# Designing a minibinder for a LON peptidase substrate-binding domain

The target is a LON peptidase substrate-binding domain-containing protein from Nitrobacteraceae.

Target sequence: MPINAEYRGPGDLPEVIPVFPLPGALLLPRGQMPLNIFEPRYLSLVDDSLRDGHRLIGMIQPDFSHSRDEAKPALFRVGCVGRITQLAEAGDGRYILELTGISRFKVIEELTVLTAYRQCKVDYFPYLDDFTARK

Starting binder: GDAAYARFYSFMAYSRNPAENLKWQLKSAREYAEELDDEKDRAKLQKLIEGLQEIIAFAEMSPEERRQNEPDMEPAARKFQDYIEFLQRLFFR

Predicted structure:
């Protein structure tokens, strides 16, 4: 099924998503991004997404120029949510996955959470064109 | 500069195959460039994408080769930073 047929508007996406602030990894709607997941916090993100989540990861750029803590950098305001469209477990406990971009989002607020990975409340309405078929 | 190198090496650390990941990003960016209405933005993005071929070659190097070629790759790292900054301004505002 094409990704646009499953995601027709903001109502098809959760308001709260986990985020992966990876420098230099810019996901665009309908774009594809392979990732190698090896850090325990992001392994947990994938596990949680598969078990009781939506198989969605918000890709967003970290802003180290406005951060005091390199372990938890500030986030830029806009990212792109991707769906896990391919997943393989490597024999050494890593995941090899592919994200397919759905829609850009604006961060409304970062939540205080118990998970090791970060989570944000987001707004998709500024980017409604991301849900339309490209010409 | 140091910021351009830091961003590029962070990207490299999280990619199983950095050259492949970059090729996927550029494929996506080319498709978006073709659909831009503003001719100046389209031409600039296309020029930045073309300039990233040196970065793909660098990303295909072994860690030892990259260490030995790092001073020679300053223009490529700068182009990566320029591409990221422009794309961020254009599509992530």
């Amino acid at each position: 099924m094409p990704i646009n047929a499953e995601y027709r508007g903001p109502g098809d996406l959760p308001e709260v998503i986990p985020v992966f602030p990876l420098p230099g990894a810019l996901l665009l709607p309908r774009g594809q991004m392979p990732l190698n997941i090896f850090e325990p916090r992001y392994l947990s993100l994938v596990d949680d997404s598969l078990r009781d989540g939506h198989r969605l990861i918000g890709m967003i750029q970290p802003d180290f120029s406005h951060s005091r803590d390199e372990a938890k950098p500030a986030l830029f305001r806009v990212g792109c949510v991707g769906r896990i469209t391919q997943l393989a477990e490597a024999g050494d406990g890593r995941y090899i996955l592919e994200l397919t971009g759905i829609s850009r989002f604006k961060v409304i607020e970062e939540l205080t959470v118990l998970t090791a990975y970060r989570q944000c409340k987001v707004d998709y309405f500024p980017y409604l064109d991301d849900f339309t078929a490209r010409k | 500069g140091d910021a351009a190198y830091a961003r590029f090496y962070s990207f490299m650390a999280y990619s199983r195959n950095p050259a492949e990941n970059l090729k996927w990003q550029l494929k996506s960016a080319r498709e978006y460039a073709e659909e831009l209405d503003d001719e100046k933005d389209r031409a600039k993005l296309q020029k930045l994408i073309e300039g990233l071929q040196e970065i793909i070659a660098f990303a295909e190097m072994s860690p030892e080769e990259r260490r030995q070629n790092e001073p020679d790759m300053e223009p490529a790292a700068r182009k990566f930073q320029d591409y990221i900054e422009f794309l961020q301004r254009l599509f992530f505002r």

All structures and outcomes here are computed predictions, not measurements of binding.

## Step 1: Ala13Thr, Asp37Arg, Leu87Phe, Arg93Met

Problem: In the binder, Ala13 (helix 1) grazes target Phe38, Leu87 (helix 5) meets target Leu26, terminal Arg93 hydrogen-bonds through its backbone to target Tyr127, and loop residue Asp37 has no lasting partner. How do these changes fare?

Solution: The calculation disfavors them, so the starting design remains the template. Thr13 engages Phe38 and Phe87 adds target Leu28, but binder Tyr32 loses target Leu28 and Pro29, possibly outweighing those gains.

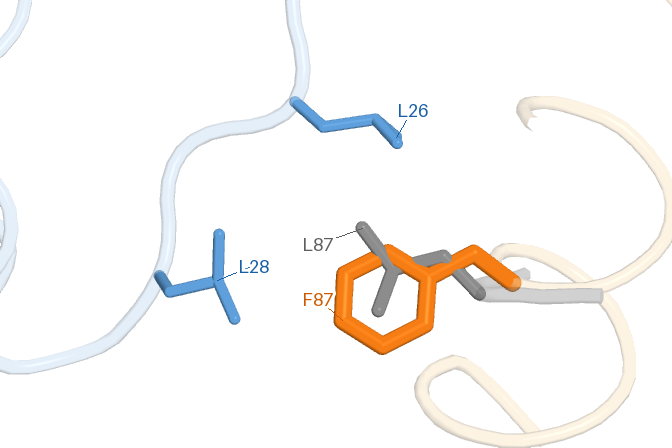
Leu87Phe beside target Leu26 and Leu28, with the old side chain gray, the new one orange and target residues blue. The close-ups each come from a single predicted structure, whose polar contacts are dashed; some don't hold up in repeat predictions, and the text doesn't count them.

## Step 2: Arg16Ala, Tyr32Trp

Problem: Loop residue Arg16 touches target Asn36 and Ile96. Tyr32 (helix 2) lies against target Leu28 and Pro29, hydrogen-bonding to the latter's backbone. What happens when one shrinks and the other grows?

Solution: The pair is predicted to be beneficial and enters the template. Ala16 keeps Ile96, while Trp32 trades the hydrogen bond for contact with target Arg104. The broader ring may help, as may shedding a flexible arginine.

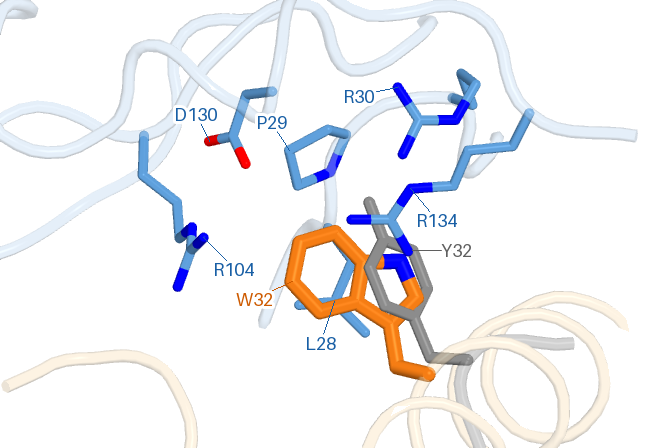
Tyr32Trp with target Leu28, Pro29 and Arg104.

## Step 3: Phe11Ile, Phe91Glu

Problem: Phe11 (helix 1) brushes target Pro23 and Gly24. Phe91 (helix 5) touches target Leu28 and makes a backbone hydrogen bond to target Arg104. Are these rings replaceable?

Solution: The changes are predicted to be strongly deleterious. Ile11 meets target Gly24 and Ala25, but Glu91 touches Arg104 without a salt bridge, and binder Phe92 loses target Leu26. A charge beside this hydrophobic patch is plausibly costly.

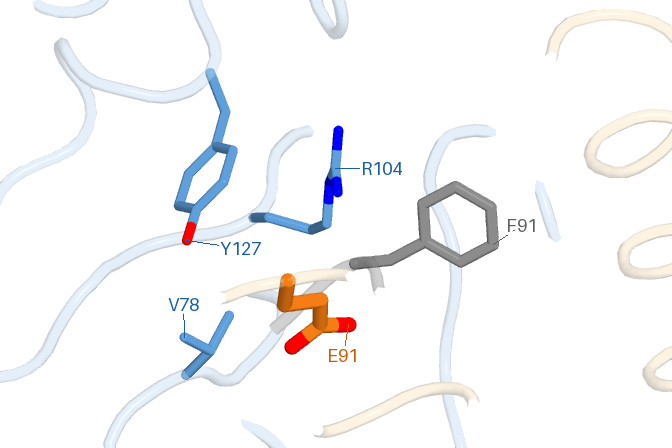
Phe91Glu near target Val78, Arg104 and Tyr127, with the old binder overlaid on the new pose.

## Step 4: Ser10Pro, Ala16Gly, Ala29Arg, Phe92Tyr

Problem: Ser10 (helix 1) touches target Pro23, Ala16 touches target Ile96, and Ala29 (helix 2) skims target Leu28. Phe92, in the terminal loop, nestles among target Leu26, Leu28, Val78, Gly79 and Arg104. What do these replacements do?

Solution: They are strongly disfavored, and the binder shifts position. Tyr92 hydrogen-bonds to the backbone of target Leu27 but loses Leu28, while the other new residues make only glancing contact. Proline may also distort helix 1.

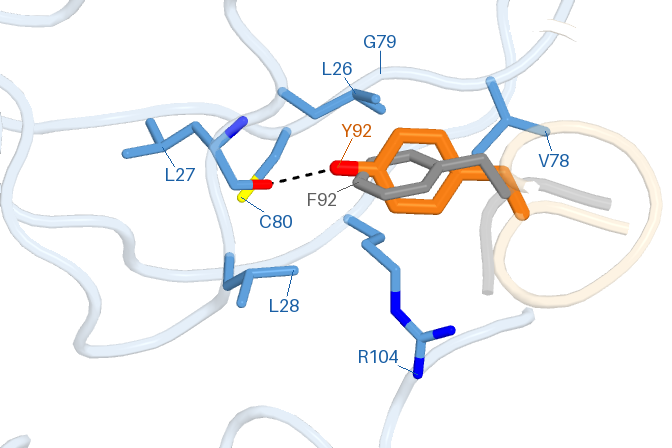
Phe92Tyr among target Leu26, Leu27, Leu28 and Val78.

## Step 5: Ser28Asn, Phe92Gly

Problem: Ser28 (helix 2) grazes target Leu28 and Gly31, while Phe92 fills the patch around target Val78. Can the binder spare that ring?

Solution: The calculation disfavors the pair. Asn28 meets Leu28, and Gly92 makes only a backbone hydrogen bond to target Tyr127. Binder Phe91 takes over some vacated contacts, apparently without making up the loss.

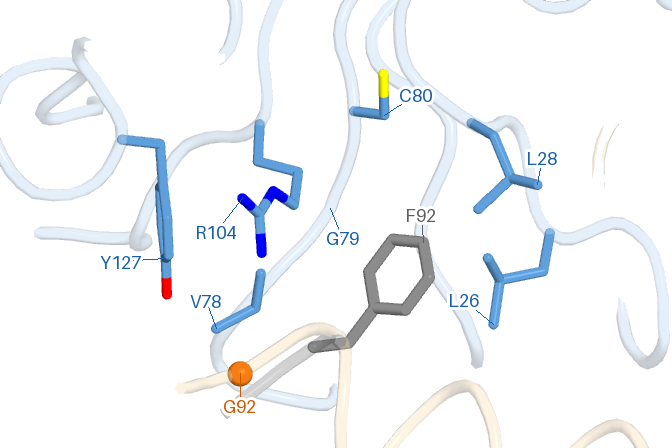
Phe92Gly with target Leu26, Val78 and Tyr127.

## Step 6: Tyr14Met, Phe92Ile

Problem: Tyr14 (helix 1) touches target Phe20, Leu22, Phe38 and Glu39, hydrogen-bonding to Glu39 and, backbone to backbone, to target Asn36. Can aliphatic side chains replace it and Phe92 on the Val78 patch?

Solution: The predicted effect is deleterious. Met14 retains only Leu22. Ile92 keeps Val78 and gains a backbone bond to target Tyr127, but probably covers too little of the patch.

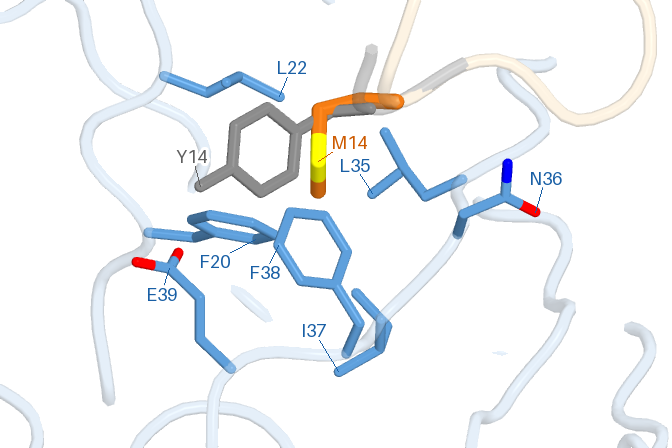
Tyr14Met near target Phe20, Leu22, Phe38 and Glu39.

## Step 7: Trp32Phe, Gln88Met

Problem: Trp32 rests against target Leu28, Pro29 and Arg104. Gln88 (helix 5) only skims target Leu26, Gln61, Phe76 and Val78. How does this pair compare?

Solution: It is predicted to be neutral, and the template stays. Phe32 disengages, while Met88 settles against Leu26, Gln61 and Phe76. Gains and losses may cancel.

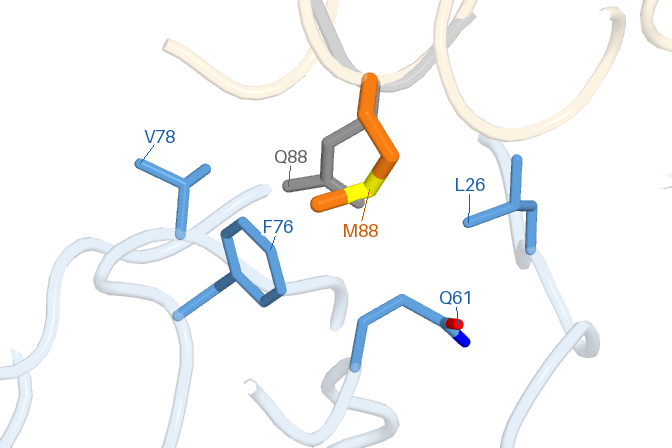
Gln88Met with target Leu26, Gln61 and Phe76.

## Step 8: Trp24Leu, Ser28Ile, Ile84Asn, Phe92Trp

Problem: Trp24 (helix 2) touches target Gln32, Ser28 grazes target Leu28, Ile84 (helix 5) meets target Gly24 and Leu26, and Phe92 covers the Val78 patch. What follows from changing them together?

Solution: The set is disfavored. Trp92 preserves the patch contacts and Ile28 engages Leu28, but Leu24 scarcely reaches Gln32. Asn84 swaps nonpolar contacts for a backbone bond to target Gln61, possibly a poor trade.

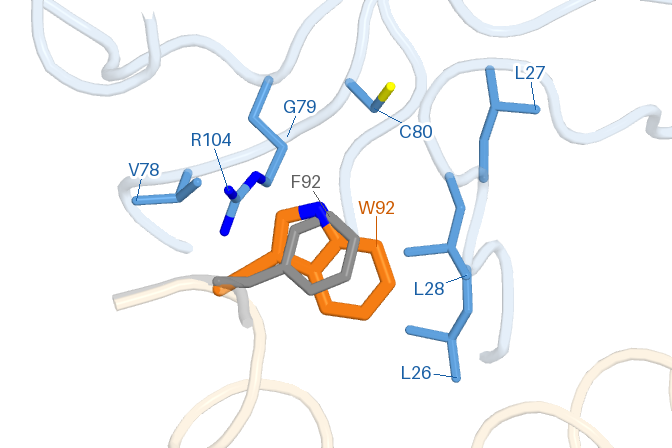
Phe92Trp among target Leu26, Leu28, Val78 and Arg104.

## Step 9: Gln25Trp, Trp32Glu

Problem: Gln25 (helix 2) lightly touches target Gly24, Leu26 and Met33, while Trp32 covers target Leu28, Pro29 and Arg104. Does moving the tryptophan help?

Solution: The calculation disfavors the move. Trp25 spreads over target Gly24 through Leu26 and Met33, but Glu32 finds no lasting partner. Its charge may suit the nonpolar neighborhood poorly.

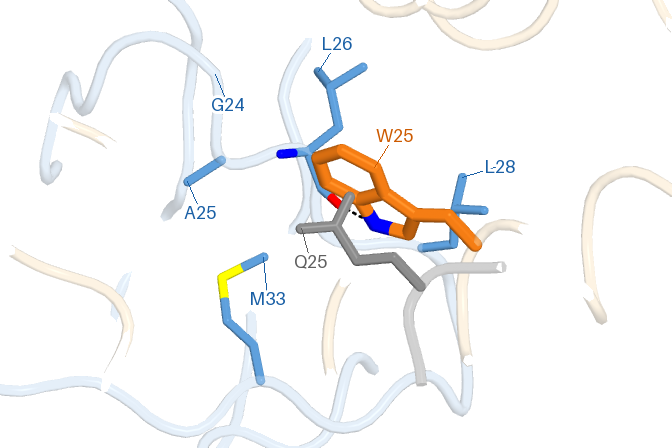
Gln25Trp with target Gly24, Ala25, Leu26 and Met33.

## Step 10: Arg7Asn, Phe80His, Leu87Met, Phe91Tyr

Problem: Arg7 (helix 1) touches target Pro23 and Gly24. In helix 5, Phe80 meets target Gly24, Leu87 meets target Leu26, and Phe91 contacts target Leu28 and Arg104. How do these changes fare?

Solution: The calculation favors them, and all enter the template. Asn7 keeps Pro23, Met87 keeps Leu26, and Tyr91 keeps the backbone bond to Arg104. His80 adds a hydrogen bond to the Gly24 backbone, a plausible but unisolated contribution.

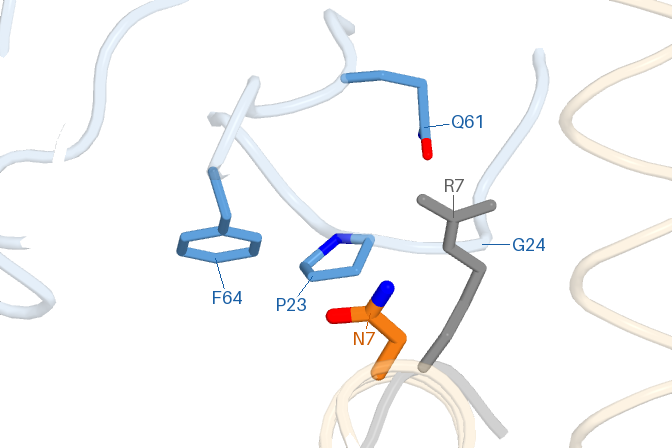
Arg7Asn near target Pro23 and Gly24.

## Step 11: Asn7Asp, Ser10Ala, Gln25Gly, Phe92Tyr

Problem: Asn7 and Ser10 touch target Pro23, Gln25 now hydrogen-bonds to the backbone of target Gly24, and Phe92 covers the Val78 patch. What do these replacements bring?

Solution: They are predicted to be deleterious. Asp7 gains a salt bridge to target Arg68, but Ala10 and Gly25 give up those contacts, and Tyr92 again exchanges target Leu28 for a bond to Leu27. Glycine may also weaken helix 2.

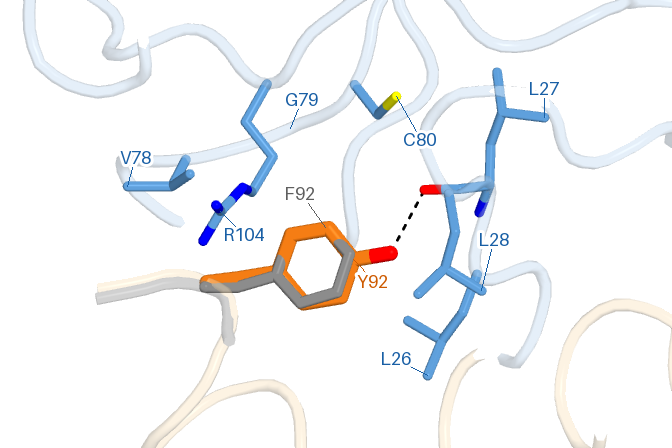
Phe92Tyr beside target Leu26, Leu27 and Leu28.

## Step 12: Asn7Pro, Trp32Phe

Problem: Asn7 touches target Pro23, and Trp32 lies against target Leu28, Pro29 and Arg104. Are these residues needed?

Solution: The prediction is neutral, leaving the template unchanged. Pro7 keeps Pro23, and Phe32 again disengages. This second neutral result suggests that the tryptophan's contacts are dispensable.

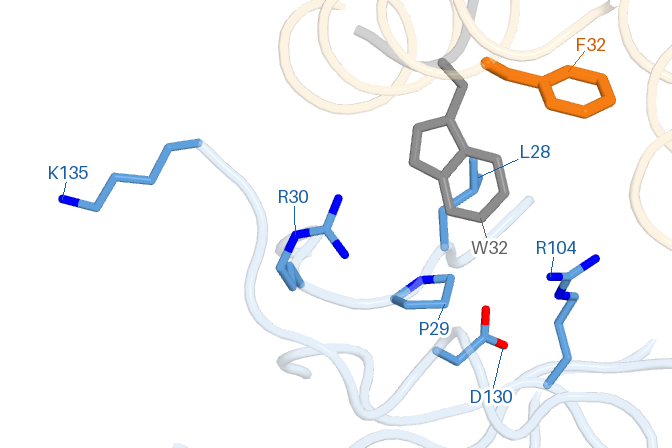
Trp32Phe near target Leu28, Pro29 and Arg104.

## Step 13: Ile84Lys, Gln88Tyr

Problem: Ile84 meets target Gly24 and Leu26, and Gln88 touches target Gln61. How does helix 5 take a charge and a ring?

Solution: The pair is disfavored, although Tyr88 reaches target Leu26, Gln61 and Phe76. Lys84 loses Gly24 and, like asparagine earlier, may be too polar beside Leu26.

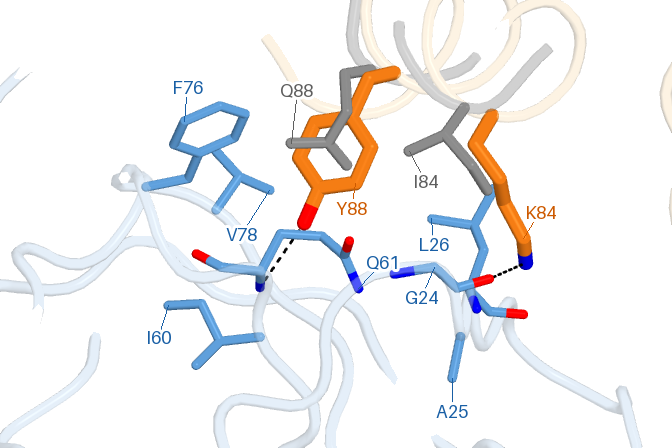
Gln88Tyr and Ile84Lys with target Gly24, Leu26, Gln61 and Phe76.

## Step 14: Asn21Arg, Gln88Asn

Problem: Asn21 (helix 2) touches target Pro34 and hydrogen-bonds to its backbone, while Gln88 meets target Gln61. What if the first lengthens and the second shortens?

Solution: The predicted result is deleterious. Asn88 hydrogen-bonds to Gln61, but Arg21 makes only fleeting contacts, and binder Phe11 leaves target Gly24 and Ala25. Arginine may be too long for this space.

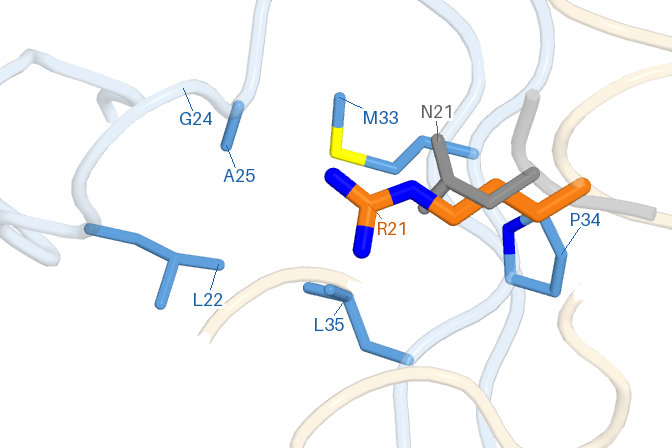
Asn21Arg near target Gly24, Ala25 and Pro34.

## Step 15: Tyr14Asn, Tyr83Phe

Problem: Tyr14 touches target Phe20, Leu22, Phe38, Glu39 and Tyr42, with hydrogen bonds to Glu39 and Asn36. Tyr83 (helix 5) grazes target Leu26. What does replacing both tyrosines do?

Solution: The calculation favors the pair, which joins the template. Asn14 keeps Leu22, Phe38 and the Asn36 backbone bond that methionine lost. Phe83 engages Leu26, and binder Ala16 gains a backbone bond to target Pro34. Backbone pairing may matter more here than bulk.

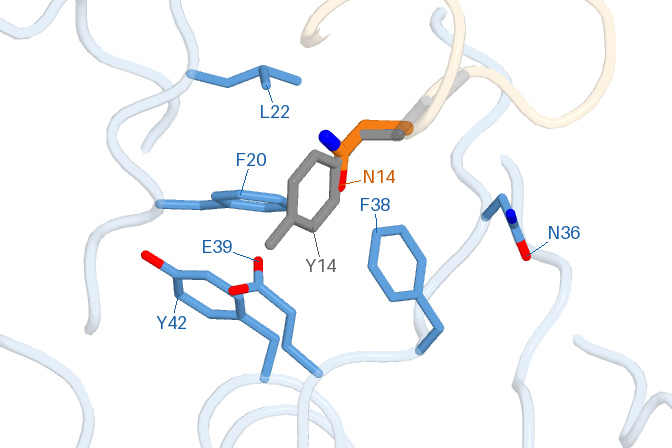
Tyr14Asn with target Leu22, Asn36, Phe38 and Glu39.

## Step 16: Ala13Lys, Trp24Leu

Problem: Ala13 now makes a backbone hydrogen bond to target Asn36, and Trp24 touches target Gly31 and Gln32. Do these side chains matter?

Solution: The changes are predicted to be neutral and are not kept. Lys13 preserves the bond and adds target Phe38, while Leu24 meets target Gln32 and Pro34. Both positions appear tolerant.

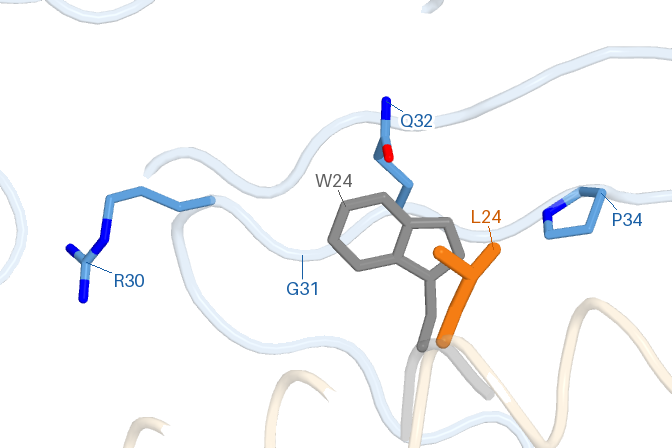
Trp24Leu beside target Gly31, Gln32 and Pro34.

## Step 17: Ala13Val, Asn21Gln, Glu31Gly, Met87His

Problem: Ala13 bonds to target Asn36, Asn21 touches target Pro34, Glu31 (helix 2) forms salt bridges with target Arg30 and Arg134, and Met87 meets target Leu26. How does this set fare?

Solution: It is strongly disfavored. Gln21 adds target Met33, but Val13 loses the backbone bond, Gly31 loses the salt bridges, and His87 puts a polar ring against Leu26. Several of these may contribute.

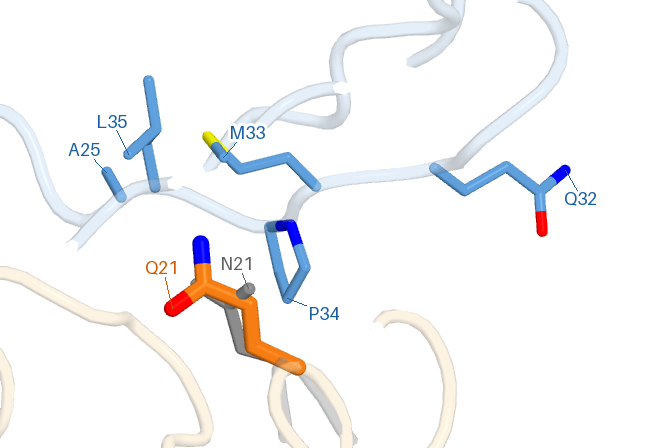
Asn21Gln with target Met33 and Pro34.

## Step 18: Glu74Ala, Arg93Ser

Problem: Glu74 (helix 5) has no lasting target partner, and Arg93 bonds through its backbone to target Tyr127. What does removing their charges do?

Solution: The calculation is indifferent, and the template stays. Ala74 remains uninvolved and Ser93 keeps the bond, probably because it needs no particular side chain.

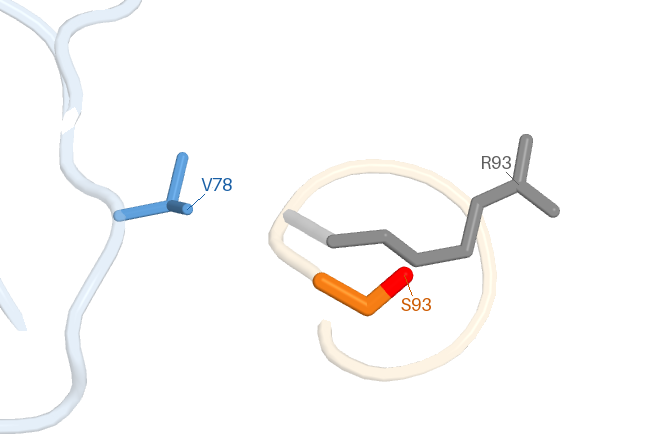
Arg93Ser near target Val78.

## The final design

The best design carries the changes from steps 2, 10 and 15. The calculation strongly favors it over the start and predicts its interface with confidence.

Final binder: GDAAYANFYSFMANSANPAENLKWQLKSAREWAEELDDEKDRAKLQKLIEGLQEIIAFAEMSPEERRQNEPDMEPAARKHQDFIEFMQRLYFR

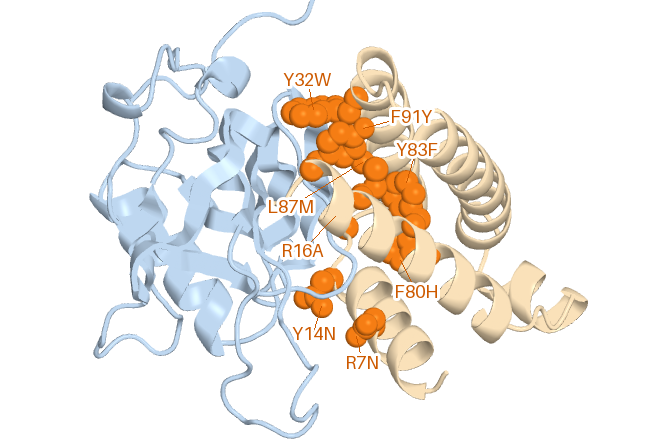
The final complex, with the target pale blue, the binder pale orange and changed side chains as orange spheres.

## What this target wants

Changes always came in groups, so preferences at single positions are inferences. The predictions favor hydrophobic cover around target Leu26, Leu28 and Val78, supplied chiefly by binder Phe92, Phe83 and Met87, with a ring at 91 and nonpolar Ile84 nearby. Every design replacing Phe92 is disfavored.

They also favor backbone pairing from binder residues 13, 14 and 16 to target Asn36 and Pro34, with compact Asn21 alongside. Binder Gln25 and His80 offer polar groups near target Gly24, while Glu31 and Glu35 suit the target's Arg30 and Arg134. Binder positions 24 and 93 look tolerant, and 32 accepts tryptophan or phenylalanine.

The predictions discourage polar residues at binder positions 84 and 87, glutamate at 32 or 91, and glycine within helix 2. Added contacts alone do not guarantee a better predicted interface.